User: The target is desulfoferrodoxin from Eubacteriales, possibly a single domain of it, and the binder is a nanobody. How does the starting design sit?

Target sequence: MKEVKFYYCQDGDKLVYMLNEGTGKMSCCGEPMSLLHPGTIDTMEDKHIPQISREAGMVHVVIGKEKHPMTEERYIAFIAAVQGDRVQFVHLHPGDEPKASFHAEEGPVQVYGFCNLHGLWRTEA

Starting design: QVQLVESGGGLVQAGGSLRLSCAASGRTDGIVIMGWFRQAPGKERDIVAAINVIIGGKYYADSVKGRFTISRDNAKNTVYLQMNSLKPEDTAVYYCNALYYEPDSEKWRHSWGQGTQVTVSS

Structure prediction before any mutation:
Amino acid sequence: MKEVKFYYCQDGDKLVYMLNEGTGKMSCCGEPMSLLHPGTIDTMEDKHIPQISREAGMVHVVIGKEKHPMTEERYIAFIAAVQGDRVQFVHLHPGDEPKASFHAEEGPVQVYGFCNLHGLWRTEA
Amino acid sequence: QVQLVESGGGLVQAGGSLRLSCAASGRTDGIVIMGWFRQAPGKERDIVAAINVIIGGKYYADSVKGRFTISRDNAKNTVYLQMNSLKPEDTAVYYCNALYYEPDSEKWRHSWGQGTQVTVSS
């Protein structure tokens, strides 16, 4: 399974998805960017781990066992689905529902959610 | 391993303030979230506040919003909880917690401090 890597710069508030690892370190605002390790257990609240259901070549995702807030101050900024060579993103904004649907083949899919305050979270379906 | 040491608890009158500190030591480069939990007698341990040390975002329980502020000093691997406008209901043992990634085992782990007592008298 191809590993998807996200890097973050706090000072610039930038998040990047790495297509090719290459050599050397990425920098932003004069500092190396931080690799985000996606959390798989939510010990703060039950609002971050993606919840996945499948039907008819689709996966449907809602962020959190309890639905995550979608306010200007705290929201899910994107949901991503990764399967084989396919990476799909849905950008979300305050006021949206914290959910997305993706095309998916049979077999495992990795699903990511990013909270603008609490970071990157992942599960597999 | 990550070790956590809390300080700053004590006895204070209602309406008063306290500042808790939590210093992390050991293999701290894997820490992603640090926070405070509290446990009153006969109650479960509840989250009070947390900060993602990578992203910088903060979380507060509804019962403490506007009164408590979490912050950190990256250079010292230390988080603080400034507690203002204290109420008797805030009386509890306060525990520091760190969520960290352990590369050797490829596991997420928690580390807990020993706790510091906060008592708010009316």

Reply: Structures and outcomes here are all computed, so a prediction rather than an assay decides each ranking. Numbering runs sequentially along each chain, without an antibody scheme.

In the binder's CDR2, Ile55 rests against the target's Tyr8, Leu36, Phe114, Leu117 and Gly119, while Asn52, Gly57 and Lys58 hydrogen-bond to target Leu117 or His118. Binder Ile33, Ile47 and Tyr59 gather around target Met44. In CDR3, Tyr101 and Trp108 meet target His37, and His110 bonds to target Thr43.

User: What happens with Asn52 to Asp plus Leu99 to Pro?

Reply: Asn52 lies against target His118 and bonds to its backbone; Leu99, in CDR3, has no stable target contact. The design ranks worse than the start, with no reliable pose. A charge beside His118 or a proline distorting the base of CDR3 could be responsible.

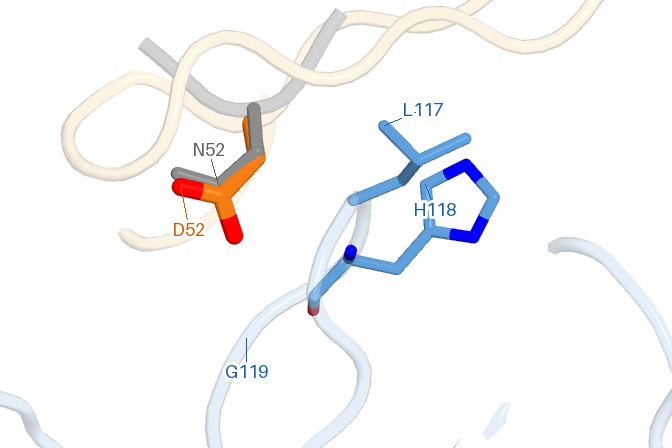
Asn52 to Asp near target Leu117, His118 and Gly119, with the old side chain gray, the new one orange and target residues blue. In every panel, a dashed line is a polar contact in that particular model; a bond that most other predictions lack is treated as absent in the text.

User: And Ile54 to Arg?

Reply: This CDR2 residue only grazes target Tyr8, Gln10, Ser34 and Leu36. Predicted affinity decreases, and the model cannot place the binder with confidence. Such faint original contacts do not explain the loss.

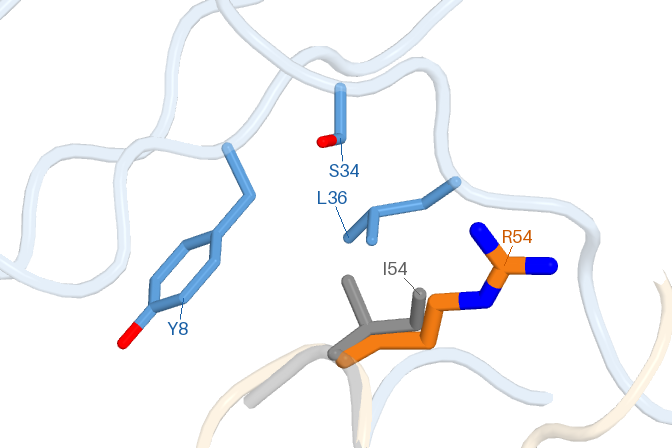
Ile54 to Arg beside target Tyr8, Ser34 and Leu36.

User: How about Ile55 to Trp with Gly57 to Met?

Reply: Ile55 occupies the hydrophobic patch around target Phe114, and Gly57 bonds backbone to backbone with target Leu117. The pair scores below the start and has no dependable pose. Tryptophan may be too large, or the loop may need glycine's flexibility.

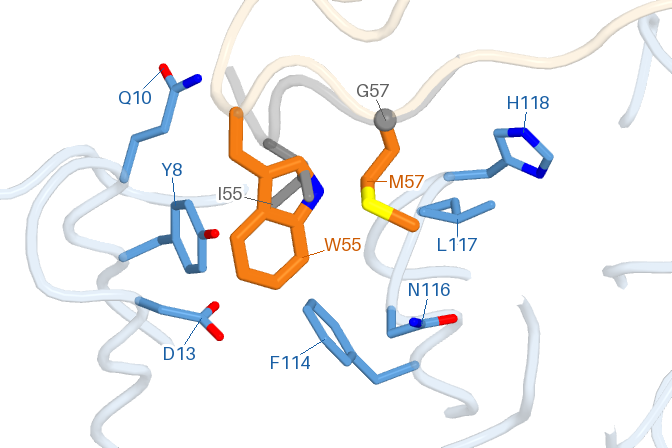
Ile55 to Trp and Gly57 to Met, overlaid on the earlier design's pose near target Tyr8, Phe114 and Leu117.

User: Suppose Ile55 to Trp comes with Lys58 to Phe and Trp108 to Gly.

Reply: Besides Ile55 on its patch, this involves Lys58, whose backbone bonds to target His118, and Trp108, which covers target His37, Pro38 and Gly39 and bonds to the Pro38 backbone. Predicted affinity falls, and placement is uncertain. Trp55 is again a suspect, though removing the ring at 108 could also matter.

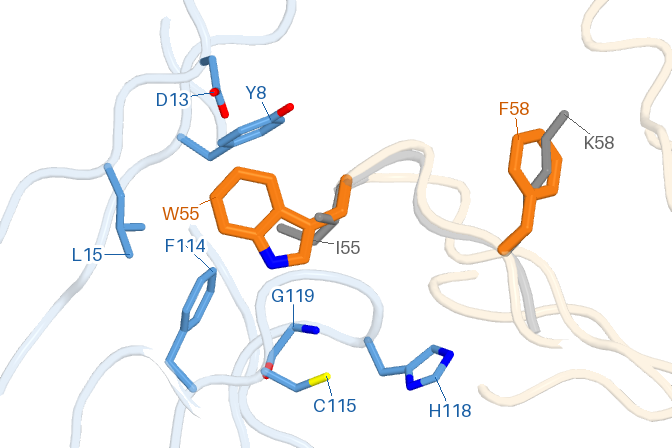
Ile55 to Trp and Lys58 to Phe near target Tyr8, Phe114 and His118.

User: What does Ile54 to Tyr do?

Reply: Ile54 still just brushes the target around Tyr8 and Ser34. By the model, this design is less likely to bind, and no convincing pose emerges. Like arginine, tyrosine may be hard to accommodate in the starting loop.

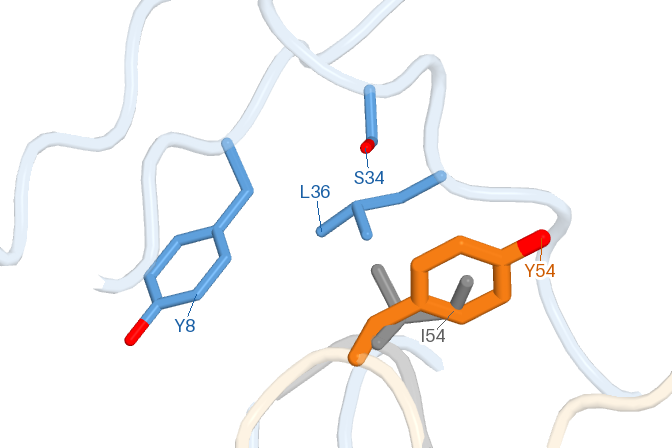
Ile54 to Tyr beside target Tyr8, Ser34 and Leu36.

User: And Asn52 to Trp?

Reply: Asn52 contacts target His118, including its backbone. The design ranks better and becomes the current lead. Trp52 retains that backbone bond and also reaches target Met44, so its broad ring probably buries more surface. Binder Ile54 now touches target Ser34, while Ile33 leaves target Trp121 and Tyr59 gives up both its His118 contact and its bond to target Glu45.

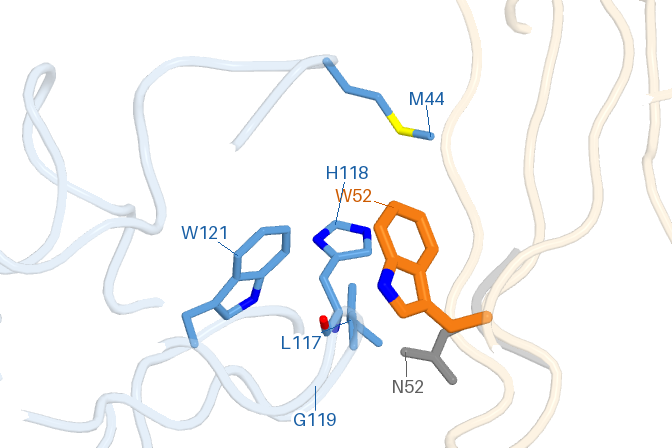
Asn52 to Trp among target Met44, His118 and Trp121.

User: What about Val53 to Tyr, Lys58 to Gln and Tyr101 to Gln together?

Reply: Val53 skims target Gln10, Lys58 makes its backbone bond to target His118, and Tyr101 leans on target His37. The design scores far below the current lead, without a trustworthy pose. Losing the ring against His37 or crowding CDR2 are plausible causes, but neither is isolated.

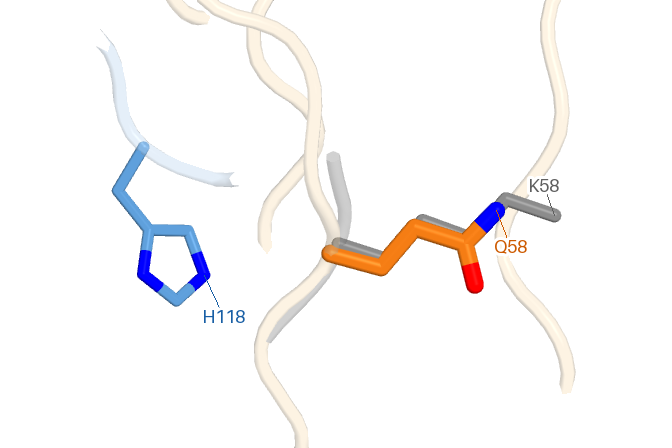
Lys58 to Gln, overlaid on the earlier design's pose beside target His118.

User: How does Ala50 to Leu with Gly56 to Arg fare?

Reply: In CDR2, Ala50 touches target Met44 and Gly56 hardly reaches target Gln10. Predicted affinity decreases. Leu50 stays on Met44, Arg56 lies against Gln10 and forms a salt bridge with target Asp11, and binder Val53 and Ile54 gain backbone bonds to Gln10. However, binder Ile33 loses Met44. Crowding there or strain from replacing glycine may outweigh the added polar contacts.

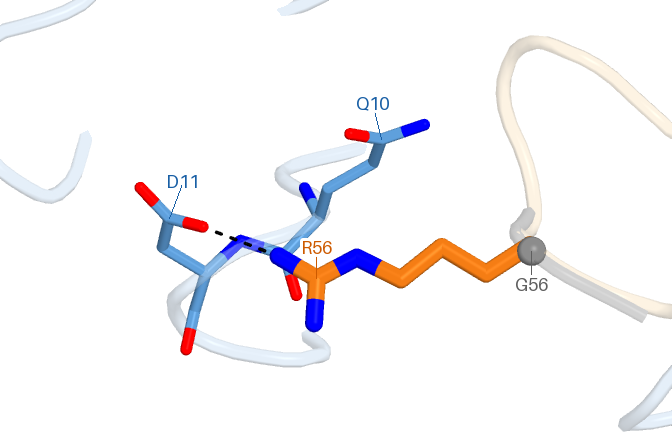
Gly56 to Arg next to target Gln10 and Asp11.

User: And Ile33 to Arg, Ile54 to Leu and Ile55 to Arg?

Reply: Ile33, in CDR1, meets target Met44, Ile54 meets target Ser34, and Ile55 sits on the Phe114 patch. Predicted affinity falls sharply, and the model settles on no clear pose. Burying charges against two nonpolar sites is a likely cost, though the replacements cannot be judged separately.

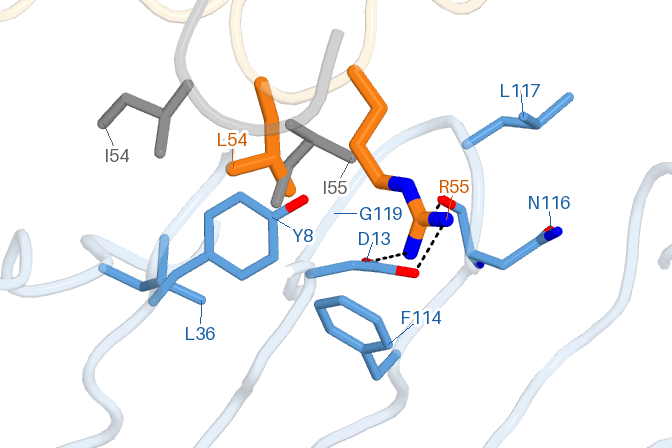
Ile55 to Arg and Ile54 to Leu near target Tyr8, Leu36 and Phe114.

User: What comes of Ile55 to Phe with Lys58 to Thr?

Reply: Ile55 contacts target Tyr8, Leu36, Phe114, Leu117 and Gly119, and Lys58 bonds to target His118 through its backbone. Predicted affinity rises, making this the current lead. Phe55 covers the same residues and Thr58 preserves the bond, while binder Ile54 trades target Ser34 for a backbone bond to Gln10. A phenyl ring may fill the patch more snugly, but threonine could share the credit.

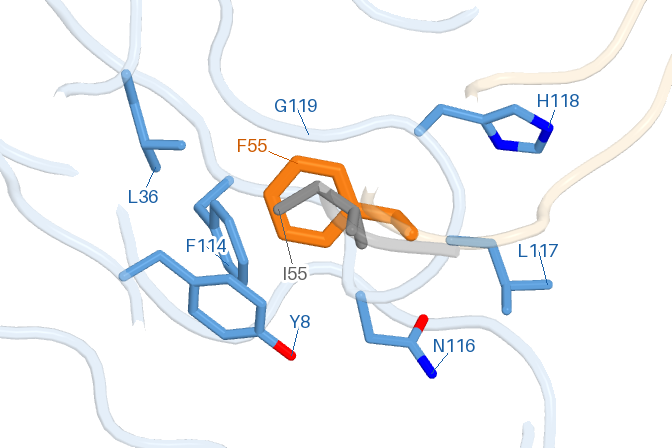
Ile55 to Phe against target Tyr8, Leu36, Phe114 and Leu117.

User: How about Ile54 to Arg, Tyr101 to Trp and Trp108 to His?

Reply: Ile54 now rests on target Tyr8 and has that Gln10 bond; Tyr101 and Trp108 both touch target His37. This design scores above the current lead and takes its place. Arg54 keeps Tyr8 but drops the Gln10 bond. Both new rings stay on His37, and Trp101 adds a hydrogen bond to it, which may help. Arg54 alone lowers the starting design's rank, so either its surroundings now suit it or the other replacements compensate.

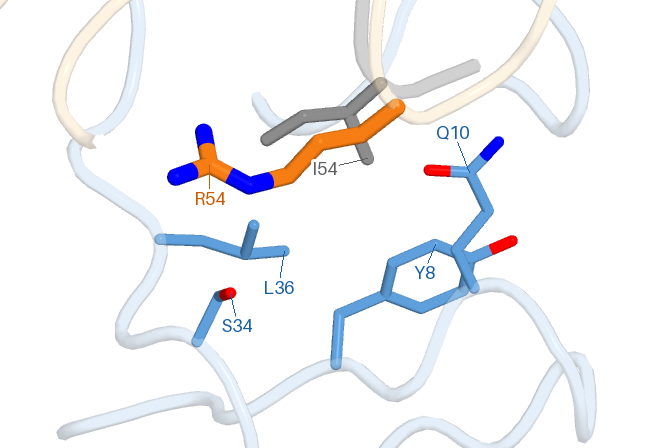
Ile54 to Arg near target Tyr8, Gln10, Ser34 and Leu36.

User: What does Pro103 to Asp do?

Reply: Pro103, in CDR3, makes no lasting contact with the target. The design ranks far worse. Asp103 makes none either, but the pose shifts: binder Ile33 loses target Met44 and His108 loses target His37. Proline's rigidity probably holds the loop in a useful shape.

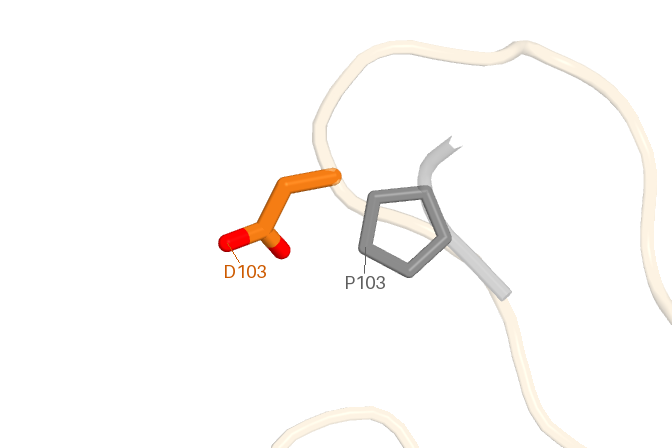
Pro103 to Asp, with no target residue close enough to draw.

User: And Tyr59 to Ile?

Reply: Tyr59, in CDR2, lies across target Met44 and Glu45. Predicted affinity drops steeply. Ile59 touches the same residues, so the contacts alone do not explain it; a flat ring may cover this surface better than a branched chain.

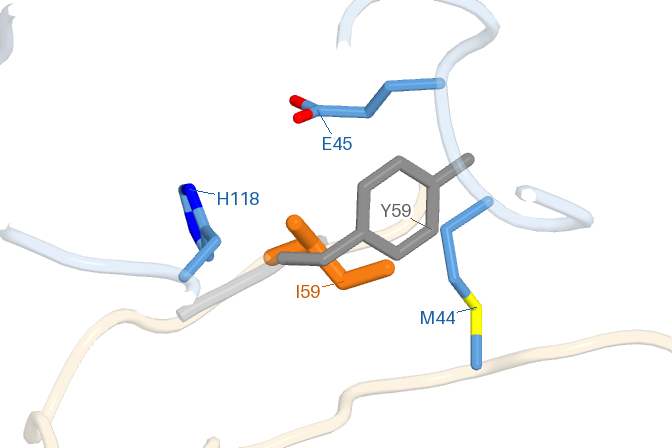
Tyr59 to Ile beside target Met44, Glu45 and His118.

User: What about Glu102 to Asp, Ser105 to Ala and Arg109 to Leu?

Reply: None of these CDR3 residues consistently touches the target. The design scores below the current lead. The new residues also stay clear, yet binder Ile33 and Ala50 lose target Met44, and Trp52 loses a contact it has in the current lead with target Trp121. Ile33 picks up target Ile41 and Tyr59 picks up Thr43, suggesting that an altered CDR3 indirectly changes the fit.

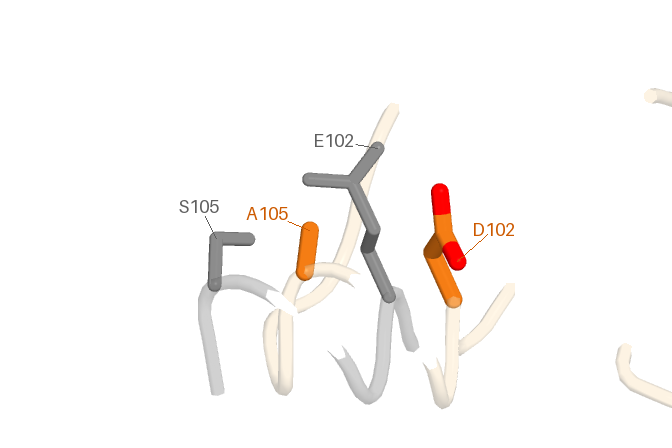
Glu102 to Asp and Ser105 to Ala, with no target residue near enough to show.

User: And Asp104 to Glu with His110 to Asn?

Reply: In the current lead, neither CDR3 residue has a persistent target contact. Predicted affinity is essentially unchanged, and the current lead stays. Neither new residue engages the target, so these positions appear to tolerate mild polar replacements.

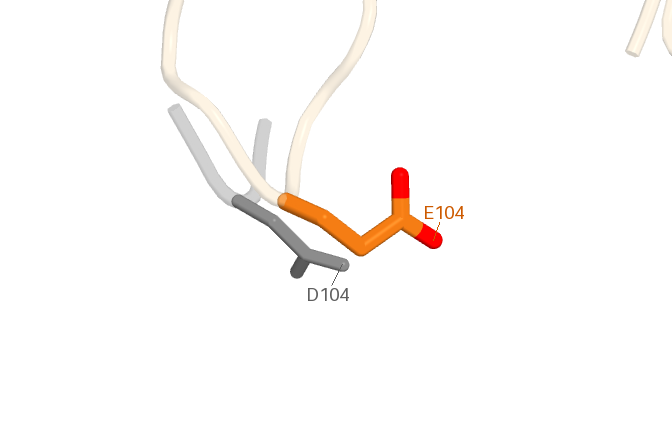
Asp104 to Glu, with no target residue within drawing range.

User: How does Tyr59 to Asn fare?

Reply: Tyr59 rests on target Met44 and Glu45. By the model, the design is much less likely to bind. Asn59 keeps both contacts and adds hydrogen bonds to target Glu45 and His118, but binder Ile33 loses Met44 and Thr58 loses its His118 bond. Together with the isoleucine result, this suggests that tyrosine's size and shape matter more than extra hydrogen bonds.

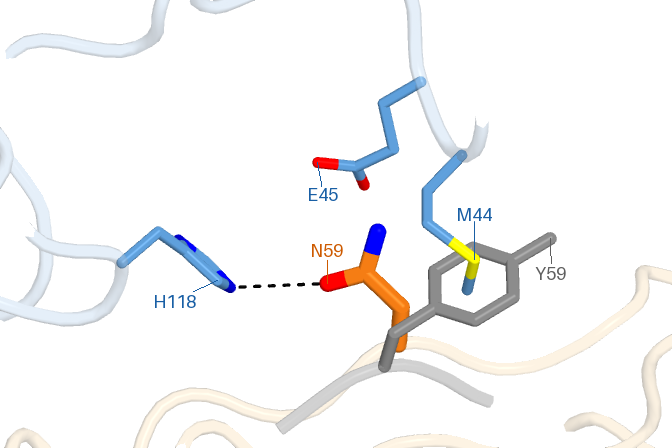
Tyr59 to Asn near target Met44, Glu45 and His118.

User: And Trp52 to Tyr?

Reply: Trp52 touches target Met44, His118 and Trp121 and bonds to the His118 backbone. The design ranks worse. Tyr52 reaches the same residues but lacks the bond, so tryptophan's advantage probably lies in combining a broad ring with a well-placed NH donor.

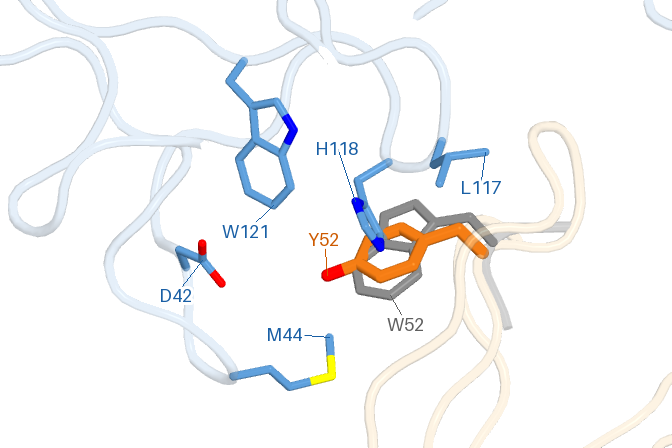
Trp52 to Tyr among target Met44, His118 and Trp121.

User: Which design is best overall?

Reply: It is the one carrying Asn52 to Trp, Ile54 to Arg, Ile55 to Phe, Lys58 to Thr, Tyr101 to Trp and Trp108 to His. It ranks far better than the start, with moderate confidence in its predicted interface.

Final design: QVQLVESGGGLVQAGGSLRLSCAASGRTDGIVIMGWFRQAPGKERDIVAAIWVRFGGTYYADSVKGRFTISRDNAKNTVYLQMNSLKPEDTAVYYCNALYWEPDSEKHRHSWGQGTQVTVSS

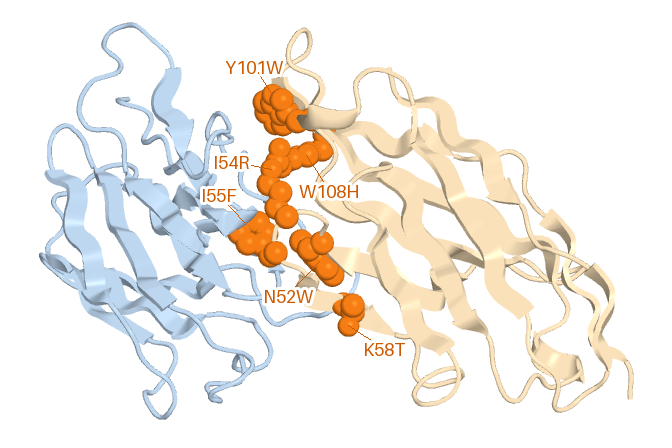
The whole final complex, with the target pale blue, the binder pale orange and side chains that differ from the start as orange spheres.

User: What does this target want from a binder?

Reply: The predictions favor an interface carried by CDR2 aromatics. Tryptophan at binder position 52 spans target Met44, His118 and Trp121 and bonds to the His118 backbone. Tyrosine at 59 covers target Met44 and Glu45. These two preferences have the clearest support, from single replacements.

Evidence from combined replacements favors phenylalanine at 55 on the hydrophobic patch around target Phe114, and rings at 101 and 108 against target His37. The best design also keeps Ile33 and the small Ala50 on target Met44, with Gly57 and Thr58 making backbone bonds to target Leu117 and His118. Arg54, against target Tyr8, is supported only in this combination.

The predictions argue against isoleucine or asparagine at 59 and against losing Pro103, which appears to shape CDR3. Less certainly, they disfavor tryptophan at 55 and arginine on the nonpolar sites at 33 and 55. An added salt bridge or hydrogen bond does not rescue the designs that lose packing around target Met44.